Single edits to an antibody Fv modelled against a Blastopirellula STAS domain-containing protein

The target is a STAS domain-containing protein from Blastopirellula, and the sequence used may represent just one domain of it.

Target sequence: MNLETENQPLEVVLSVTGKTFINGVEALLDAHLRRLCSQERCARSVRIVAGEECRFDHVAEIFRVCRHWGVADISLAS

Starting Fv: VH: EVQLVESGGGLVQPGGSLRLSCAASGFTFSNSYIHWVRQAPGKGLEWVAYIYPKDGSTSYADSVKGRFTISADTSKNTAYLQMNSLRAEDTAVYYCARPRNFPGSGLRGGFEYWGQGTLVTVSS VL: DIQMTQSPSSLSASVGDRVTITCRASQSVGDDVAWYQQKPGKAPKLLIYSSFVRISGVPSRFSGSRSGTDFTLTISSLQPEDFATYYCQQFYDSSGWTFGQGTKVEIK

Backbone model:
């Protein structure tokens, strides 16, 4: 990852089965953010891609994880 | 593309009746909560009613209970708001709106999609 | 019913200012609050979903936050296109989707 990609939002794609994908690879969002962020705050923006076919409880879990790691800029796309 | 188009607004006398339509396209109508929200001239937003067309579940704001009836025709992808016993305070632009639908969200969700609105004027 | 008390009712600010609008819920609503922008003659536009989650396509200068029953919409650097009326809305209680009374933002 070069310096330019570190300034872009972390794109998290949610599948209809509740799996999360980061850069096309299945990854657990909590574990990924633990490696990227301090527990006090996270400077990285997160962009969540979730179509309307995704279950609400899976979307809500992504929101909870982002709040837990102090992600200040969270956006939702389809 | 999700679209909601209201129609049926107009001028009506107090005590009169009017039926509004919300024609929907670009999504699965039967699985979507369809809401009516109104706005009196120069005033804020007020939720009016919803319907879930798949099972016919409805709810109404206290200000309209007993006077307004929301319904849906899934064969036409259209929701209706039948307004009876109209009063001057019902004068407003009426919007239909739909939340972003995630399975399992139920009634939770902000209104992501709105129609253009249709004006209802209740005046002698 | 859950009341959403929005403040201020209006404000004037200069381009580049940080603007803060507050809503207080009369009881706990979790994160079940949305924020809308409305320009004259237009339908409301959803900005913030679930108190702190921005809708994609909305400029990043818009953000939302919650502290208990207090909800805040912040515009970090006000732009000319941001003058509008802003509404909060709770969607926690199925007996009503109560809106705040609105905040009109005027550019000096």
């Amino acid at each position: 990852m070069n310096l330019e990609t570190e300034n872009q939002p972390l794109e998290v794609v949610l599948s209809v089965t509740g799996k999360t994908f980061i850069n096309g690879v299945e990854a657990l969002l909590d574990a990924h953010l633990r490696r990227l962020c301090s527990q006090e705050r996270c400077a990285r923006s997160v962009r969540i891609v979730a179509g309307e076919e995704c279950r609400f409880d899976h979307v809500a879990e992504i929101f909870r994880v982002c709040r837990h790691w102090g992600v200040a800029d969270i956006s939702l796309a389809s | 593309e999700v679209q909601l188009v209201e129609s049926g607004g107009g001028l009506v006398q107090p005590g009169g009746s009017l039926r509004l339509s919300c024609a929907a396209s670009g999504f699965t109508f039967s699985n979507s909560y369809i809401h009516w929200v109104r706005q009196a001239p120069g005033k804020g937003l007020e939720w009016v009613a919803y319907i879930y067309p798949k099972d016919g579940s409805t709810s109404y704001a206290d200000s309209v209970k007993g006077r307004f009836t929301i319904s849906a025709d899934t064969s036409k992808n259209t929701a209706y708001l039948q307004m009876n016993s109209l009063r001057a305070e019902d004068t407003a632009v009426y919007y239909c709106a739909r939340p972003r639908n995630f399975p399992g969200s139920g009634l939770r969700g902000g209104f992501e999609y709105w129609g253009q609105g249709t004006l209802v004027t209740v005046s002698s | 019913d859950i009341q959403m008390t929005q403040s201020p009712s209006s404000l004037s600010a200069s381009v580049g200012d940080r603007v803060t609008i507050t809503c207080r819920a009369s009881q706990s609503v979790g994160d079940d609050v949305a924020w809308y922008q409305q320009k004259p003659g237009k339908a409301p536009k959803l900005l913030i979903y679930s108190s702190f989650v921005r809708i994609s396509g909305v400029p990043s200068r818009f953000s939302g936050s919650r502290s208990g029953t207090d909800f805040t919409l912040t515009i970090s650097s006000l732009q000319p296109e941001d003058f509008a009326t802003y509404y909060c809305q709770q969607f926690y209680d199925s007996s009503g989707w109560t809106f705040g009374q609105g905040t009109k933002v005027e550019i000096k």

The site on the target comprises a loop (Gly51 to Arg55), the face of a helix (Phe56 to Arg67) and a strand (Asp73 to Ala77), with a few neighbouring residues. In the starting design, VH CDR-H3 meets the loop, while VL CDR-L2 lies against the helix and strand. All structures and binding effects described here are computed estimates, which only experiment could confirm.

Numbering is sequential along each chain. Antibody residues carry the prefix VH or VL, and all others belong to the target. Each mutant is compared with the parent, meaning the best design up to that point.

(1) Our model estimates that VH S105R boosts binding. This CDR-H3 position rests against target Phe56 as either serine or arginine, and VH Phe102 loses its contact with target Ala50. The longer side chain may cover the aromatic ring better, but no new partner appears, so the contacts leave the gain unexplained. The mutant becomes the parent.

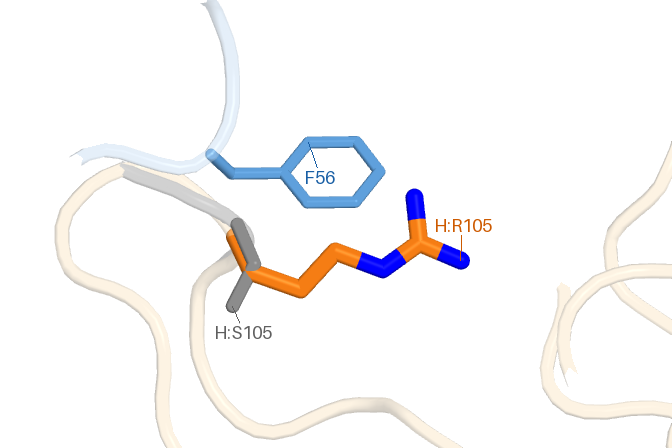
VH S105R beside target Phe56, with the old side chain in gray, the new one in orange and target residues in blue. The close-ups each come from a single predicted structure, whose polar contacts are dashed; some don't hold up in repeat predictions, and the text doesn't count them.

(2) VL Y49H probably impairs binding, according to the prediction. The framework residue VL Tyr49 lies against target Phe63 and Leu76, whereas histidine makes no lasting contact with the target. A smaller, more polar ring appears poorly suited to this hydrophobic surface between helix and strand. Tyrosine stays.

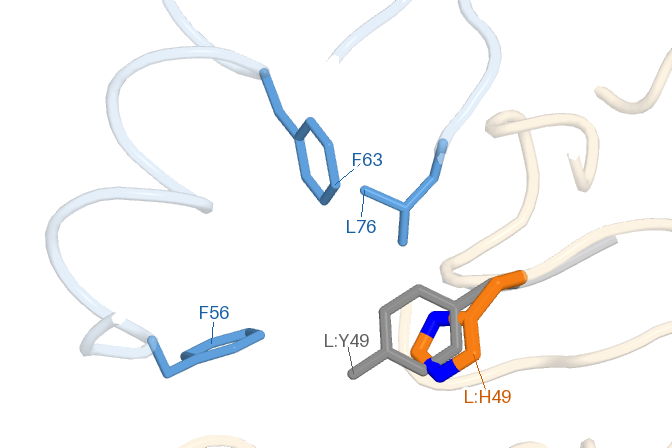
VL Y49H with target Phe56, Phe63 and Leu76.

(3) It seems from the model that the VH N101G variant binds the target far less strongly than the parent. VH Asn101, in CDR-H3, touches target Glu52 and shares a backbone hydrogen bond with it. The mutant cannot be placed reliably on the target, so its contacts are unknown. Glycine keeps the backbone atoms but adds flexibility, which may unsettle the loop. The edit is dropped.

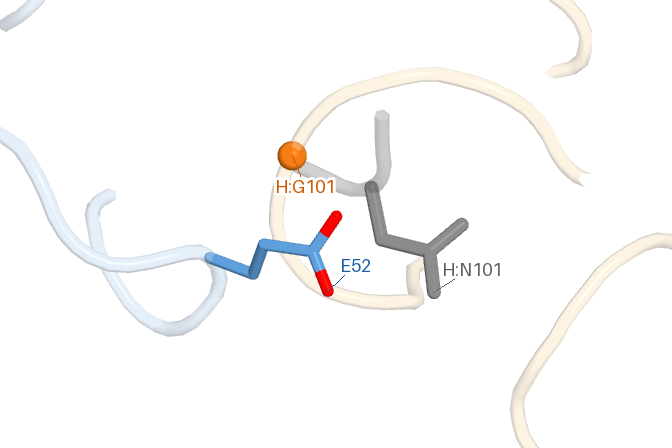
VH N101G overlaid on the parent's pose, with target Glu52.

(4) Per the model, VH R105W probably impairs recognition of the target. Tryptophan touches target Phe56 just as arginine does. Pairing aromatic rings can be favorable, but it brings no advantage here, and the contacts do not show why. Arginine is retained.

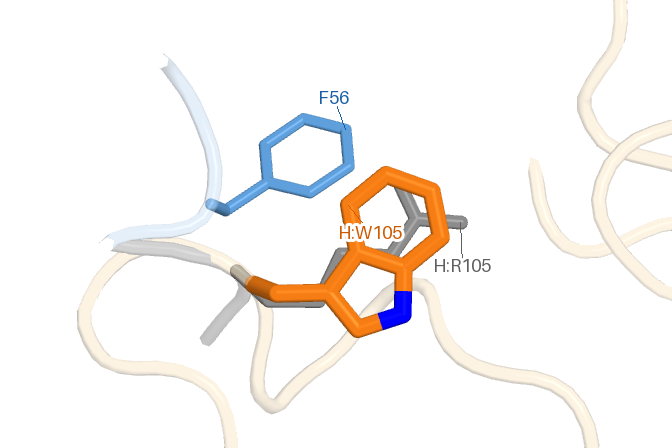
VH R105W beside target Phe56.

(5) Predicted annotation for VH R98H: strongly affinity-reducing. VH Arg98, at the base of CDR-H3, forms a salt bridge with target Glu52, and the histidine mutant yields no trustworthy binding arrangement. Histidine is shorter and mostly uncharged at neutral pH, so loss of the charge pair is a likely cause. The parent is unchanged.

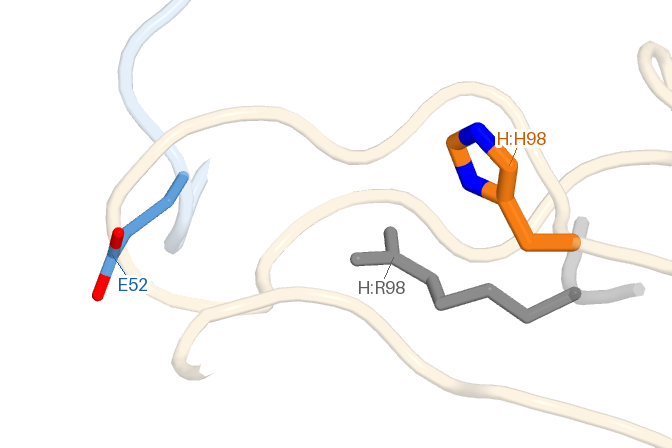
VH R98H with target Glu52.

(6) Our model estimates that VL S50F strengthens binding. Serine at this CDR-L2 position reaches only target Phe63, while phenylalanine also meets Phe56, Ala60 and Arg64. The ring plausibly buries a stretch of helix that serine leaves open, including aromatic surface and the hydrocarbon part of the arginine. The edit is carried forward alongside VH S105R.

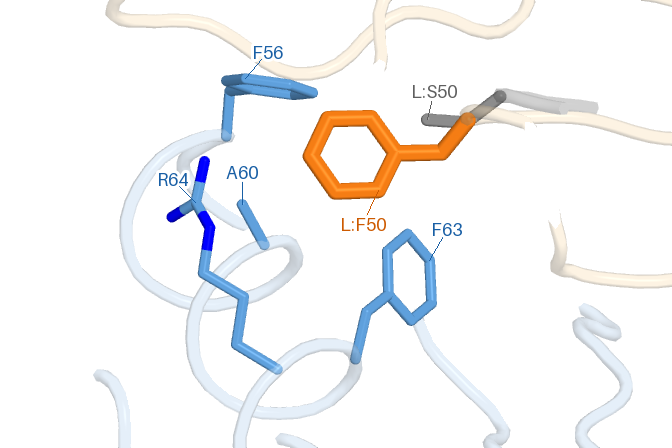
VL S50F with target Phe56, Ala60, Phe63 and Arg64.

(7) VL S56R is predicted to impair binding. VL Ser56, at the end of CDR-L2, makes a backbone hydrogen bond with target Leu76 and touches Ala77. Arginine preserves both but also presses against target Arg47. Repulsion between the positive charges likely outweighs the added contact, and serine is kept.

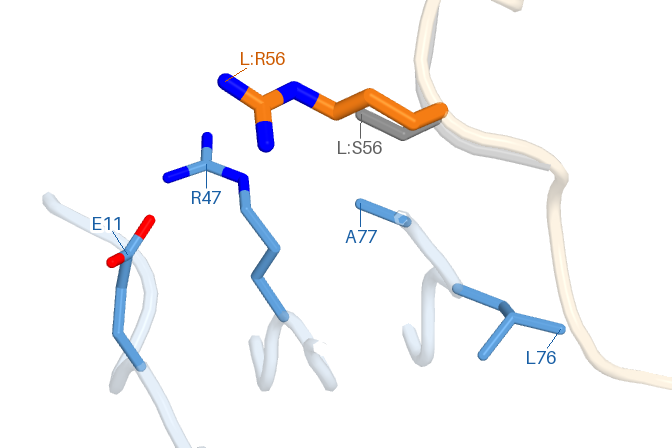
VL S56R with target Glu11, Arg47, Leu76 and Ala77.

(8) The VL Y49S variant seems, in the model, to bind much less strongly than the parent. Like histidine, serine fails to hold the contacts that tyrosine makes with target Phe63 and Leu76. In addition, VH Asn101 loses its backbone hydrogen bond to target Glu52, and VL Phe50 leaves target Ala60. The large ring may therefore both cover hydrophobic surface and steady the surrounding loops. The mutant is discarded.

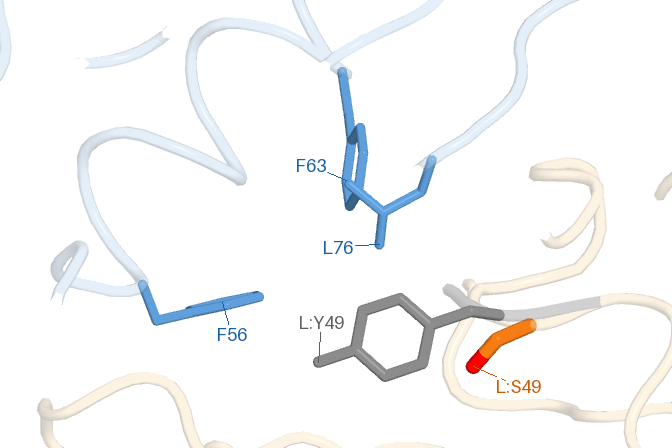
VL Y49S with target Phe56, Phe63 and Leu76.

(9) Per the model, VL D31W probably weakens recognition of the target. VL Asp31, in CDR-L1, forms a salt bridge with target Arg67, which tryptophan replaces with simple packing. The potentially repulsive approach of VL Arg66 to Arg67 also disappears, but that evidently does not compensate. An opposite charge seems to suit this arginine better than an aromatic ring, and aspartate remains.

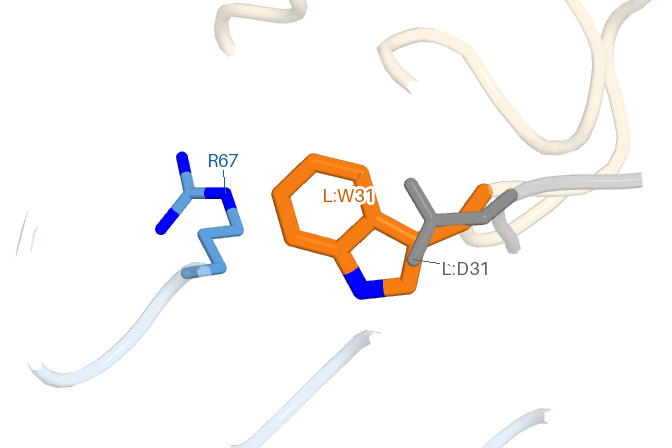
VL D31W beside target Arg67.

(10) Predicted annotation for VL R54N: strongly affinity-reducing. Both residues at this CDR-L2 position form backbone hydrogen bonds with target Ile74 and Leu76 and touch Ser75. Only arginine makes the salt bridge with target Asp73. Because the backbone pairing survives, the missing charge pair is the likeliest reason for the large loss. The edit is not kept.

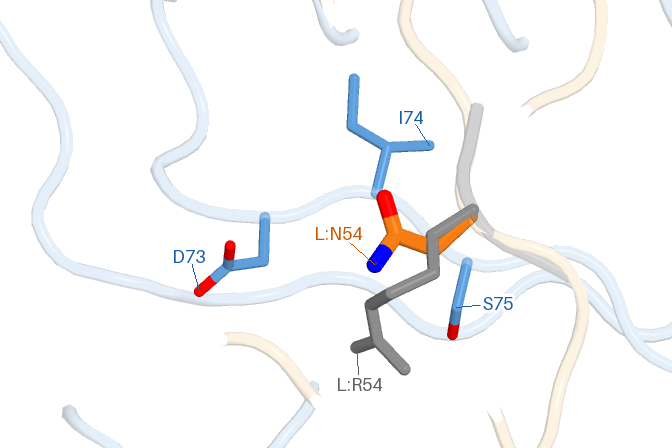
VL R54N with target Asp73, Ile74 and Ser75.

(11) Our model estimates that VH R105Y leaves binding about the same. Tyrosine maintains the contact with target Phe56, although VL Phe50 no longer touches target Ala60. A positive charge thus appears unnecessary at this position. Serine, arginine, tryptophan and tyrosine all meet the same target residue, so the contacts do not account for their differences. The parent keeps arginine.

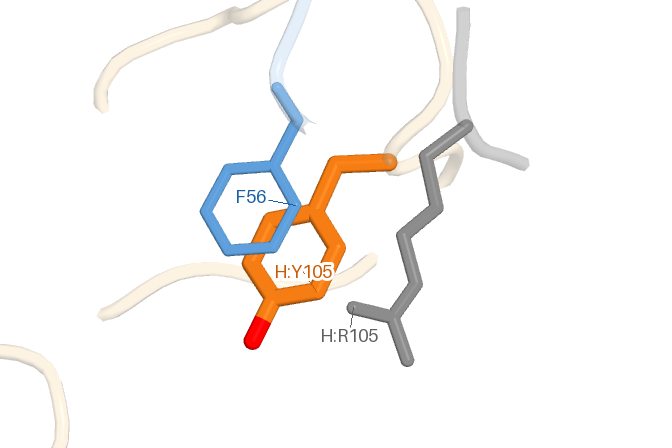
VH R105Y beside target Phe56.

(12) VL V53Y probably impairs binding severely, as modelled. VL Val53, in CDR-L2, nestles among target Phe63, Ile74, Ser75 and Leu76. With tyrosine, the position of the antibody on the target becomes uncertain. The space may be too tight for a large ring, particularly next to the backbone pairing made by VL Arg54. Valine stays.

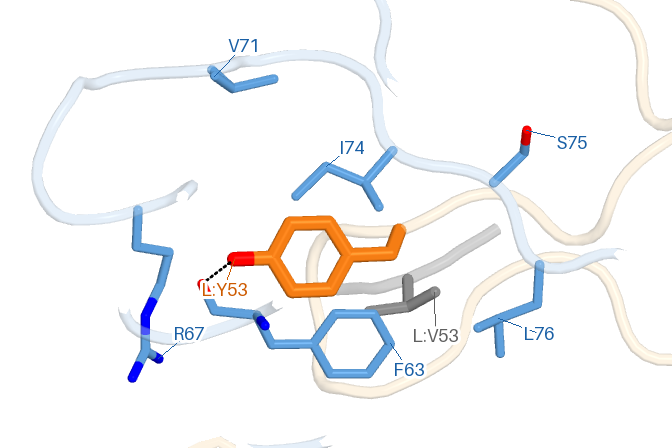
VL V53Y with target Phe63, Arg67, Val71, Ile74, Ser75 and Leu76.

(13) It seems that VH R98H, now made in a parent carrying VL Phe50, gives weaker predicted binding than that parent. This time the contacts can be read: histidine only grazes target Glu52, the salt bridge is gone, and VH Asn101 loses its backbone hydrogen bond to the same glutamate. The loss is milder than in mutant 5, but it again suggests that arginine's reach and charge help anchor CDR-H3. The edit is set aside.

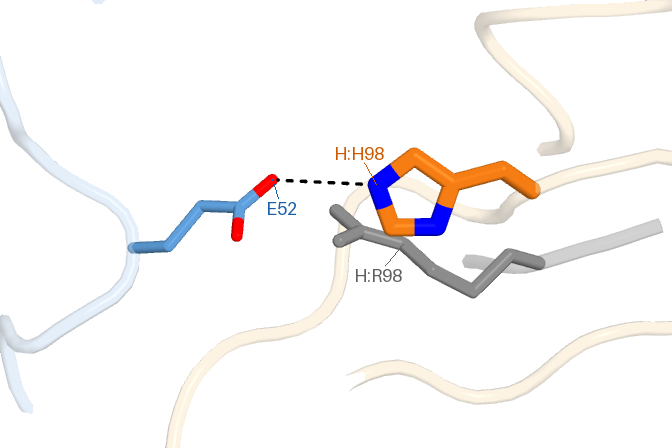
VH R98H with target Glu52.

(14) Per the model, VH P103R probably enhances recognition of the target. Proline at this CDR-H3 position touches target Glu53 and makes a backbone hydrogen bond with Phe56. Arginine keeps these, adds hydrogen bonds to the backbone of Glu53 and Cys54, and lies against Arg55. VH Phe102 also regains target Ala50. Unlike proline, arginine has a backbone NH to donate, and the added bonding seems to outweigh any repulsion from Arg55. The mutant becomes the parent.

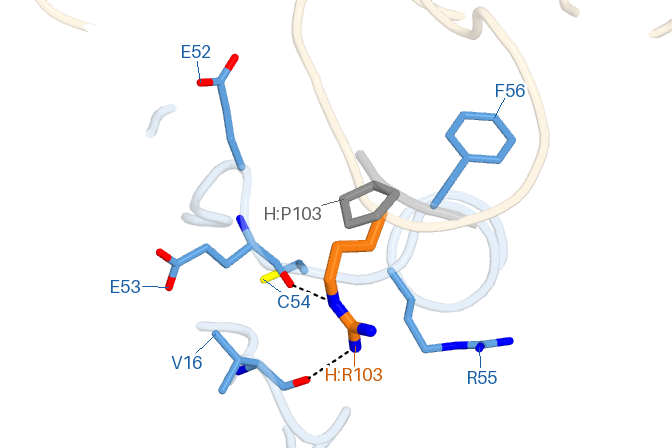
VH P103R with target Val16, Glu52, Glu53, Cys54, Arg55 and Phe56.

(15) Predicted annotation for VL F50S: affinity-reducing. Restoring the original serine leaves only the contact with target Phe63, giving up Phe56, Ala60 and Arg64. This mirrors mutant 6 and suggests that covering the helix still matters with VH Arg103 present. Phenylalanine is retained.

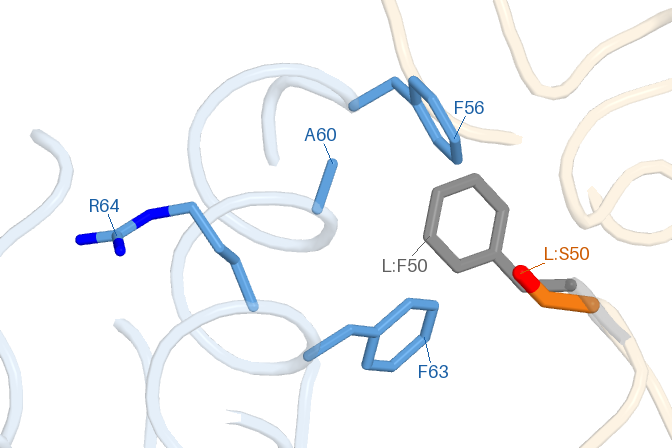
VL F50S with target Phe56, Ala60, Phe63 and Arg64.

The best design overall is mutant 14, which combines VH S105R, VL S50F and VH P103R. It is predicted to bind far better than the starting design, and its interface is modelled with confidence.

Final Fv: VH: EVQLVESGGGLVQPGGSLRLSCAASGFTFSNSYIHWVRQAPGKGLEWVAYIYPKDGSTSYADSVKGRFTISADTSKNTAYLQMNSLRAEDTAVYYCARPRNFRGRGLRGGFEYWGQGTLVTVSS VL: DIQMTQSPSSLSASVGDRVTITCRASQSVGDDVAWYQQKPGKAPKLLIYFSFVRISGVPSRFSGSRSGTDFTLTISSLQPEDFATYYCQQFYDSSGWTFGQGTKVEIK

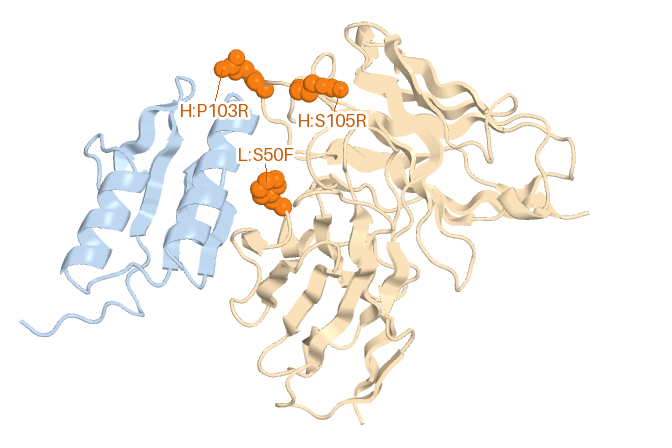
The whole final complex, with the target in pale blue, the Fv in pale orange and side chains that differ from the start as orange spheres.

For this target, the predictions favor hydrophobic coverage flanked by complementary charges. The surface around target Phe56, Phe63 and Leu76 suits large aromatic rings at VL 49 and VL 50, with compact valine at VL 53. VH Phe102 and VL Phe52 also contact this surface, though neither is varied here. The preferred charge pairs are VH Arg98 with target Glu52, VL Arg54 with target Asp73, and VL Asp31 with target Arg67.

The predictions also favor backbone hydrogen bonding, from VL Arg54 and VL Ser56 to the target strand and from VH Asn101 and VH Arg103 to the target loop and the start of the helix. VH 105 accepts arginine or tyrosine and has no clear target contact in the final model. Changes to avoid are breaking the salt bridges, shrinking VL Tyr49 or VL Phe50, and introducing a bulky ring at VL 53, glycine at VH 101, tryptophan at VH 105, or a positive charge at VL 56 beside target Arg47.